# Notes on Designing a Minibinder for a Ribosome Hibernation Factor

The target is ribosome hibernation promoting factor from Neisseriaceae, a protein family that helps bacteria idle their ribosomes. The sequence shown may be one domain of it. All structures and binding effects in these notes are computed; none are measured.

Target sequence: MNPKITGLNFDVTEAIKNYVSEKLERINRHAANVISVTITLSVEKVNQKAEADLHLAGKDLHVEAVEQDMYAAIDVLMDKLDRAVLKHKEKSNDTRAPRPADVVGTEQE

Starting binder, a minibinder of 72 residues: SPRERLAARLRRAIRRALREADSPDPYATYHPAARVVQAELLAAGGDQDDFILLTTVFLQEFDRYMERRRRQ

Predicted structure:
């Protein structure tokens, strides 16, 4: 998986790129057919925000986390992303009638 | 320039904070060190551009700190 990692108005360090890539490899072992991942990092005073846009076969997912430091924001983001990917995988394997389509837009945390 | 002087002050404060918070788990070092420097900048009346600068130089200094730890 080759994620795109962007910092709003600042350059992302090599350490951040490596940290994100390592976390995403763990998610890739759980997820089927991840097409692409875009990670956006931003700062508002002490609030550090991490956002992910994940493109899976048949679905786009968005998750975000706000914490007091960038590595914490990334950690929480990756936990949310892993949970969202697993929830999507369960729906794809669902042996029951699917829920109404209007529920699909509430998958992000 | 004033921005270069702020960056230099921030780098010194960050290096001090990382040294003081140093722990066996390097990621357990990040959060306490970041909070110290963020609190100092907030108390000094730092604006949004100052916090963006802080985050930029903190990540750079943390990368250097992590590299030094790997060599030890």

The site poses a mixed chemical problem. The target offers greasy and aromatic surface (F10, I16, Y19, V43, V46, Y71) right beside polar and charged groups (K45, Q68, D69, D75). A binder must cover the first without burying the second unpaired.

The starting binder answers with two helices. On helix 2, Y27 and Y30 lie against the target's Y71, H31 hydrogen-bonds to D69, R35 to Q68, and Q38 to the backbone of Q68. On helix 3, F51, I52, T55, L59 and F62 supply most of the nonpolar cover, while Q48 hydrogen-bonds to the backbone of V43 and K45. Each design below is compared with the reference, the best design so far.

## 1. F to M at position 58

The edit is F to M at position 58, on helix 3 of the binder, and the modelled interface improves greatly. The design becomes the reference. Neither side chain has a steady contact with the target, so the effect must be indirect. The one new contact is elsewhere: the binder's R35 forms a salt bridge with the target's D69. M is slimmer and more flexible than F, and may fit better among the binder's own residues.

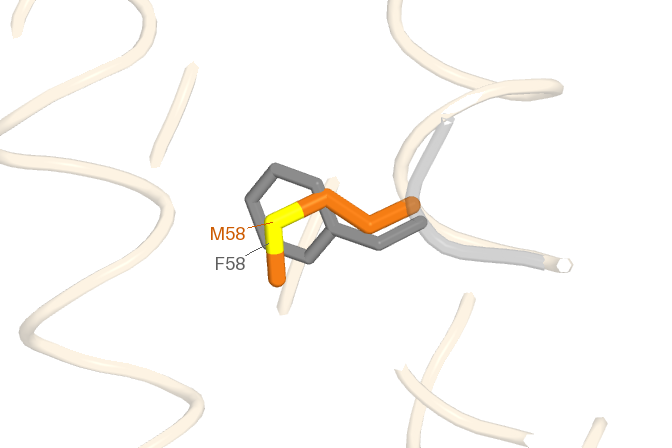
Close-up of F58M, with the old side chain in gray and the new one in orange; no target residue, which would be blue, is close enough to be drawn. These views use one predicted model apiece and draw its polar contacts as dashes; only those that persist from model to model count as bonds in the text.

## 2. F to A at position 62

The edit is F to A at position 62, further along helix 3, and it is predicted to weaken binding severely. The reference stays. F62 lies against the target's Y71, an aromatic ring meeting an aromatic ring. With A, the model no longer settles on a placement, so no new contacts can be read. The likely reason is size: A is too small to replace the surface that F buries.

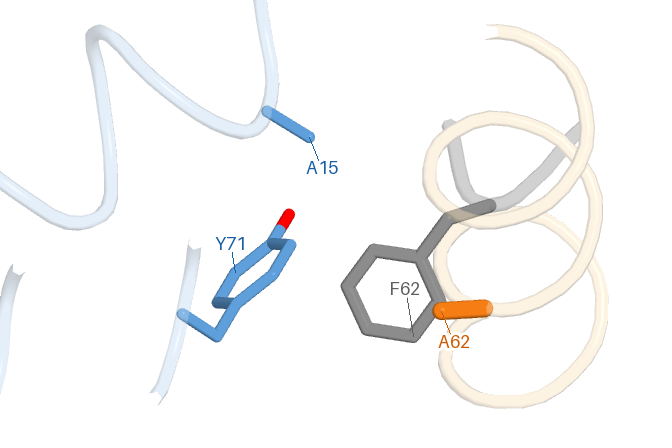
Close-up of F62A, with target residues A15 and Y71.

## 3. Y to W at position 30

The edit is Y to W at position 30, on helix 2, and the design ranks far lower than the reference, which is kept. Y30 touches the target's D69 and Y71; W30 keeps only Y71. Nearby, R35 gives up its salt bridge with D69 for a hydrogen bond to Q68. W is the bulkier side chain, and it probably crowds this polar corner.

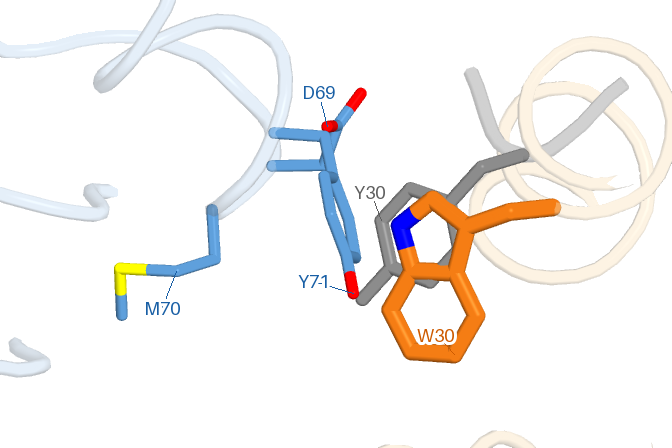
Close-up of Y30W, with target residues D69, M70 and Y71.

## 4. T to N at position 55

The edit is T to N at position 55, in the middle of helix 3, and the predicted effect is close to nil. The reference is unchanged. T55 touches the target's F10 and V43 and hydrogen-bonds to the target's Q48. N55 keeps only V43. On paper that is a loss, yet the ranking hardly moves, which suggests that those two contacts contribute little.

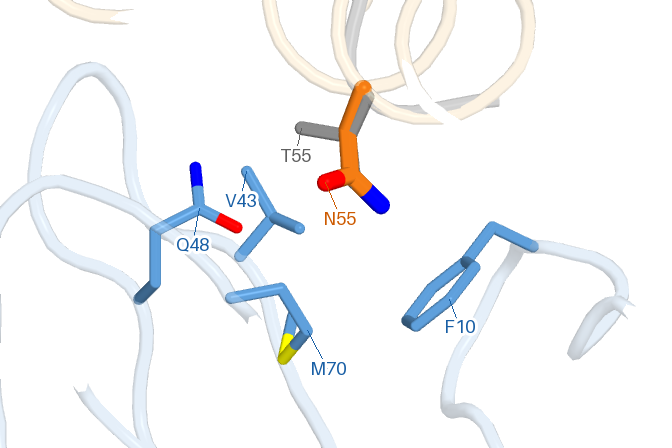
Close-up of T55N, with target residues F10, V43, Q48 and M70.

## 5. H to I at position 31

The edit is H to I at position 31, on helix 2, and this design comes out far behind in the prediction. The reference carries on. H31 hydrogen-bonds to the target's D69 and D75 and also rests against D69, Y71 and A72. I31 retains only contact with D69, and R35 loses its salt bridge to that same residue. I cannot hydrogen-bond through its side chain, so it probably leaves the two acids poorly satisfied.

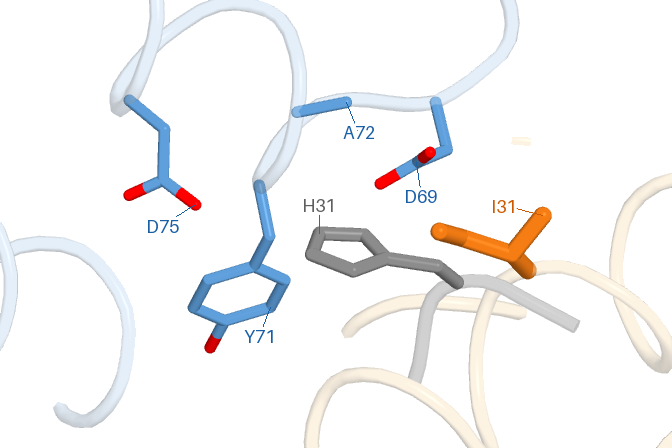
Close-up of H31I, with target residues D69, Y71, A72 and D75.

## 6. Y to F at 27, Y to F at 30, and I to Y at 52

Three edits arrive together: Y to F at positions 27 and 30 on helix 2, and I to Y at position 52 on helix 3. The modelled interface deteriorates badly, and the reference stands. F27 keeps its predecessor's contacts with the target's Y19 and Y71. F30 loses steady contact with D69 and Y71. Y52 still touches N9 and adds a hydrogen bond to it. H31 also loses A72, and R35 its salt bridge with D69. The larger Y at 52 may shift the helices, but this design cannot say which edit does the harm.

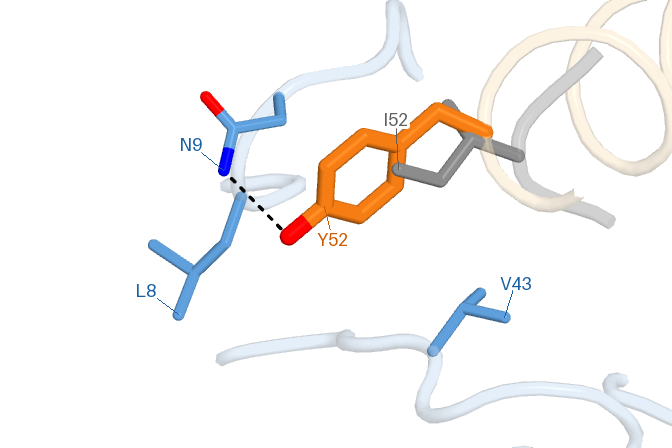
Close-up of I52Y, with target residues L8, N9 and V43.

## 7. F to M at position 51

The edit is F to M at position 51, near the start of helix 3, and the design ranks about level with the reference, which is retained. Both side chains cover the target's K45 and V46. The only listed loss is T55's contact with F10. M is nonpolar and fairly long, so it plausibly covers the same patch as F; an aromatic ring does not seem essential here.

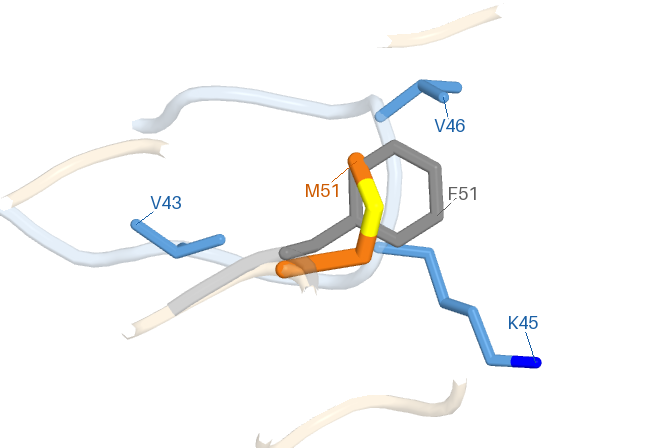
Close-up of F51M, with target residues V43, K45 and V46.

## 8. Y to F at position 30

The edit is Y to F at position 30 on helix 2, this time alone, and it is predicted to strengthen binding. The design becomes the reference. F30 keeps both of Y30's contacts, with the target's D69 and Y71. Q38 gains contact with V46, while R35 loses its salt bridge with D69. Y30's hydroxyl has no listed hydrogen bond to the target, so removing it may spare the cost of burying a polar group unpaired.

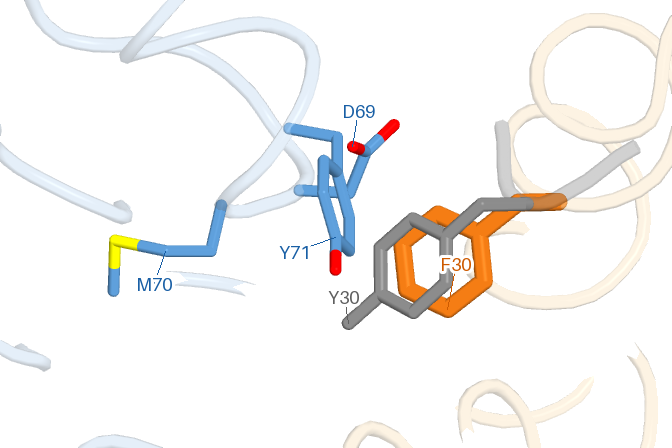
Close-up of Y30F, with target residues D69, M70 and Y71.

## 9. D to T at 47, Q to E at 60, and R to A at 64

The edits are D to T at position 47, in the loop before helix 3, with Q to E at 60 and R to A at 64, both on helix 3. Together they are predicted to weaken binding severely, so the reference remains. D47 grazes the target's K45, and T47 has no steady contact. Position 60 only skims T13 with either residue, and position 64 touches nothing. I52 gains F10 as T55 loses it. Losing D47's negative charge near K45 may hurt, but these slight changes do not explain so large a drop, and the edits are not separated.

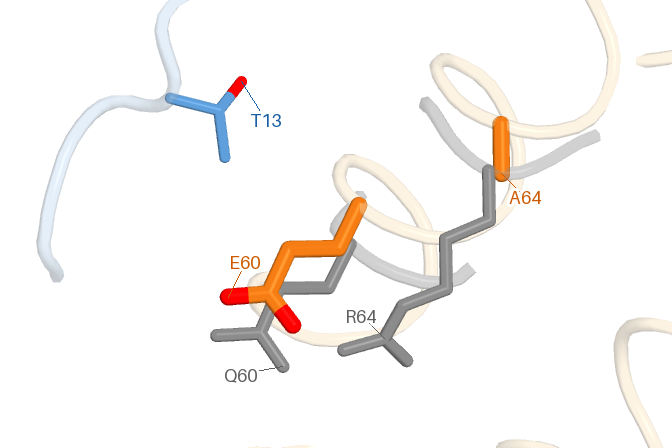
Close-up of Q60E and R64A, with target residue T13.

## 10. P to A at 32, T to N at 55, and M to L at 58

The edits are P to A at position 32 on helix 2, with T to N at 55 and M to L at 58 on helix 3. The combination comes out ahead in the prediction and becomes the reference. Its contacts with the target do not show why. Positions 32 and 58 have no steady contact before or after, N55 keeps V43 but loses F10 and the hydrogen bond to the target's Q48, and D63 loses A15. Since T to N alone is near neutral in an earlier reference, the gain may come from the other two. A generally suits a helix better than P, though nothing here isolates that effect.

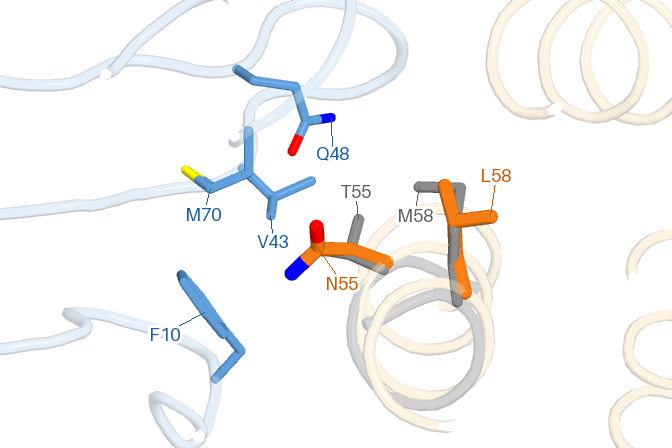
Close-up of T55N and M58L, with target residues F10, V43, Q48 and M70.

## 11. D to A at position 63

The edit is D to A at position 63, toward the end of helix 3, and the predicted effect is plainly negative. The reference is kept. D63 makes light contact with the target's T13 and A15; A63 keeps only a light touch on A15. Elsewhere, A34 loses D69 and I52 loses V43. D's polar, charged group probably suits the edge near T13 better than a bare methyl.

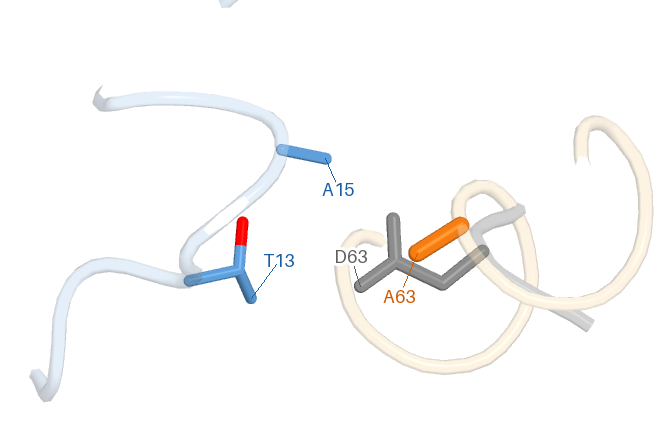
Close-up of D63A, with target residues T13 and A15.

## 12. A to R at position 34

The edit is A to R at position 34, on helix 2, and the modelled interface becomes far worse. The reference holds. This is instructive, because R34 still touches the target's D69, an acid of opposite charge, and adds a hydrogen bond to the backbone of Q68. D63 also regains A15. But Q38 loses its own hydrogen bond to that backbone, and H31 loses Y71 and A72. The long side chain probably needs more room than A leaves.

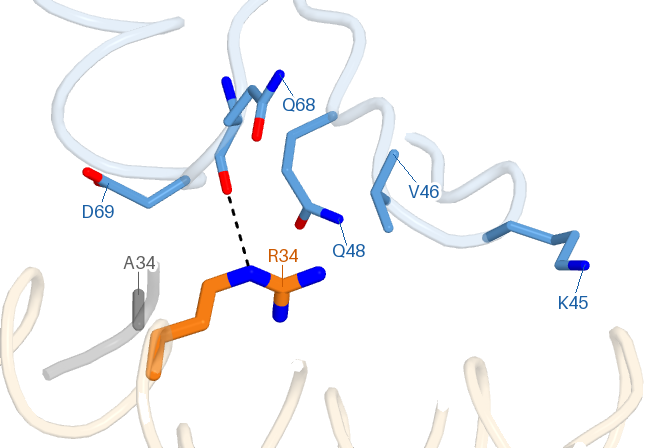
Close-up of A34R, with target residues K45, V46, Q48, Q68 and D69.

## 13. L to M at position 59

The edit is L to M at position 59, on helix 3, and the design ranks far below the reference, which stays. L59 nestles against the target's F10, I16 and Y71. M59 keeps I16 and Y71 and picks up M70, but loses F10, and I52 loses V43. Both side chains are nonpolar, so shape is the likelier issue: branched L may fill this pocket better than unbranched M.

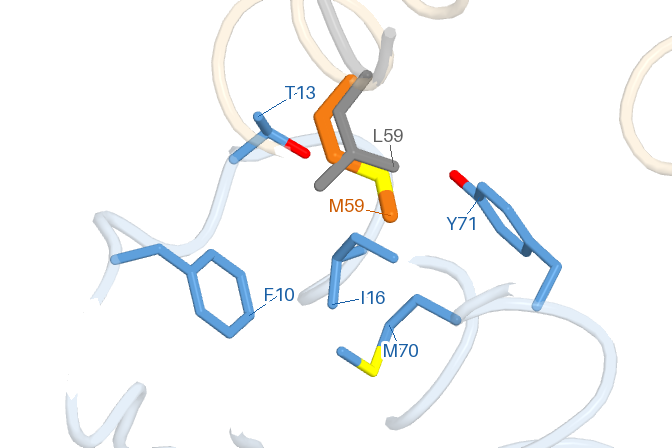
Close-up of L59M, with target residues F10, T13, I16, M70 and Y71.

## 14. L to I at 42, F to M at 51, and F to N at 62

The edits are L to I at position 42 on helix 2, with F to M at 51 and F to N at 62 on helix 3. This design falls far behind in the prediction, and the reference is unchanged. In the reference, L42 brushes the target's V46, F51 covers K45 and V46, and F62 meets Y71. The model finds no reliable placement for the edited binder. F to M at 51 is near neutral alone in an earlier reference, so putting small, polar N opposite Y71 is the likelier fault, though L to I remains untested by itself.

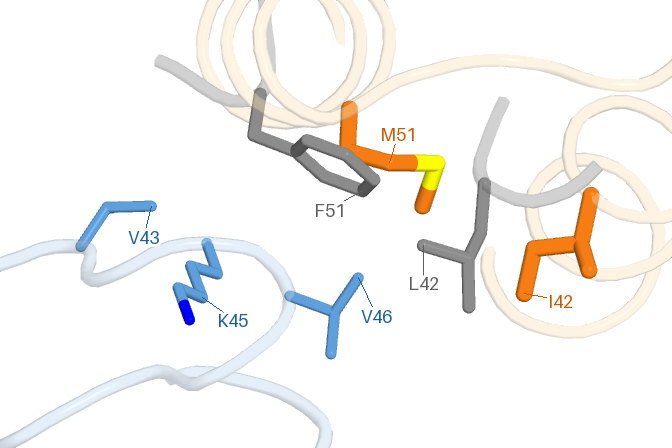
Close-up of F51M and L42I, with target residues V43, K45 and V46.

## 15. Q to A at position 38

The edit is Q to A at position 38, on helix 2, and it is predicted to weaken binding severely. The reference remains. Q38 does two jobs: it rests against the target's V46 and hydrogen-bonds to the backbone of Q68. The edited binder has no dependable modelled position, so its contacts cannot be compared. A's side chain is short and cannot hydrogen-bond, so it probably does neither job.

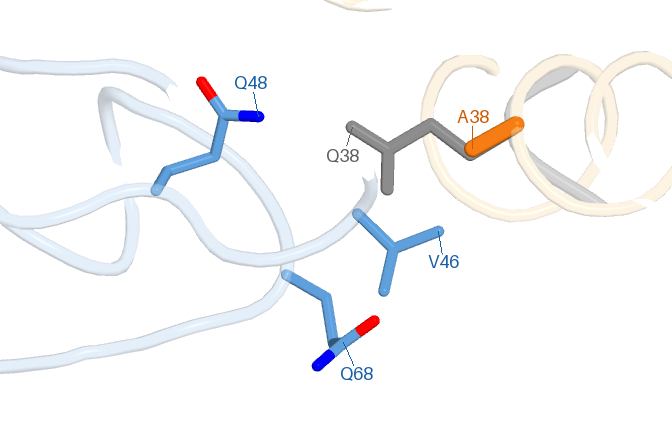
Close-up of Q38A, with the variant laid onto the earlier design's pose and target residues V46, Q48 and Q68.

## 16. Q to M at 38, L to F at 42, and D to Q at 63

The edits are Q to M at position 38 and L to F at 42, both on helix 2, and D to Q at 63 on helix 3. The predicted effect is strongly negative, and the reference stays. Q38 contacts V46 and the backbone of Q68, L42 lightly meets V46, and D63 lightly meets T13 and A15. Again the model commits to no placement. M roughly matches Q in length but lacks its amide, so a lost hydrogen bond is a plausible cause; the other two edits may share the blame.

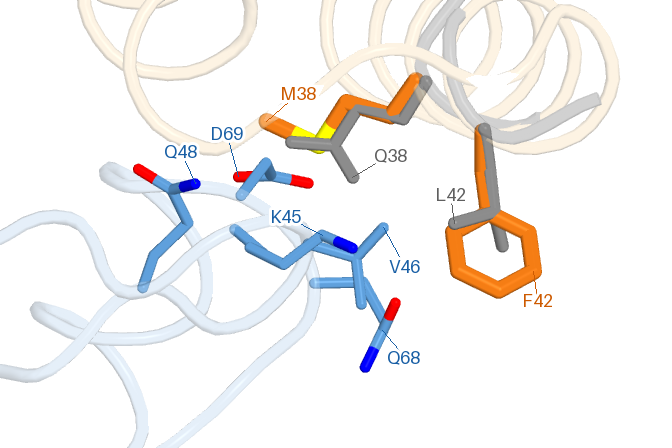
Close-up of Q38M and L42F, with the variant laid onto the earlier design's pose and target residues K45, V46, Q48, Q68 and D69.

## The best design

The best-ranked design is the one from section 10. It carries Y to F at 30, P to A at 32, T to N at 55 and F to L at 58, and its predicted binding ranks far above that of the starting binder.

Final binder sequence: SPRERLAARLRRAIRRALREADSPDPYATFHAAARVVQAELLAAGGDQDDFILLNTVLLQEFDRYMERRRRQ

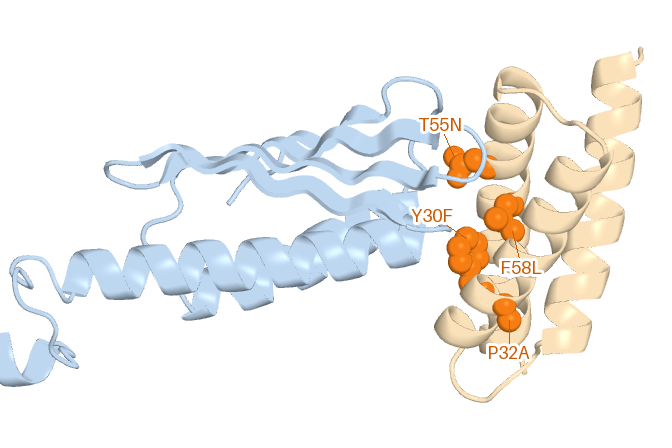
The whole final complex, with the target in pale blue, the binder in pale orange, and the side chains that differ from the start as orange spheres.

## What this target wants from a binder

Against the target's Y71, the predictions favor full-sized nonpolar side chains that fit. They favor F at 62, where A fails alone and N fails in company, and L at 59, where even M ranks far lower. At 30, F ranks above Y and Y far above W, although F did not rescue the triple edit. Y27 also meets Y19 and Y71, but is never tested alone.

The polar strip needs specific partners. The predictions favor H at 31, facing D69 and D75, and Q at 38, reaching the backbone of Q68. They also favor D at 63 over A. A34 should stay small: R brings a matching charge and a hydrogen bond, yet ranks far lower. Nor is the R35 salt bridge with D69 a reliable guide, since the reference improves after losing it.

Some positions are more forgiving. F or M serves at 51 over K45 and V46, and T or N at 55 beside V43. Position 58 has no steady contact with the target, yet M far outranks F there; L appears in the best design, but its own share is unknown. Q48 and I52 also contact the target, but Q48 is never edited and I52 only in company.

The broad lesson is to keep the nonpolar core well filled, give the acids and exposed backbone a hydrogen-bonding partner, and avoid extra bulk on helix 2. Counting contacts alone is not enough, because some of the predicted gains come with fewer of them.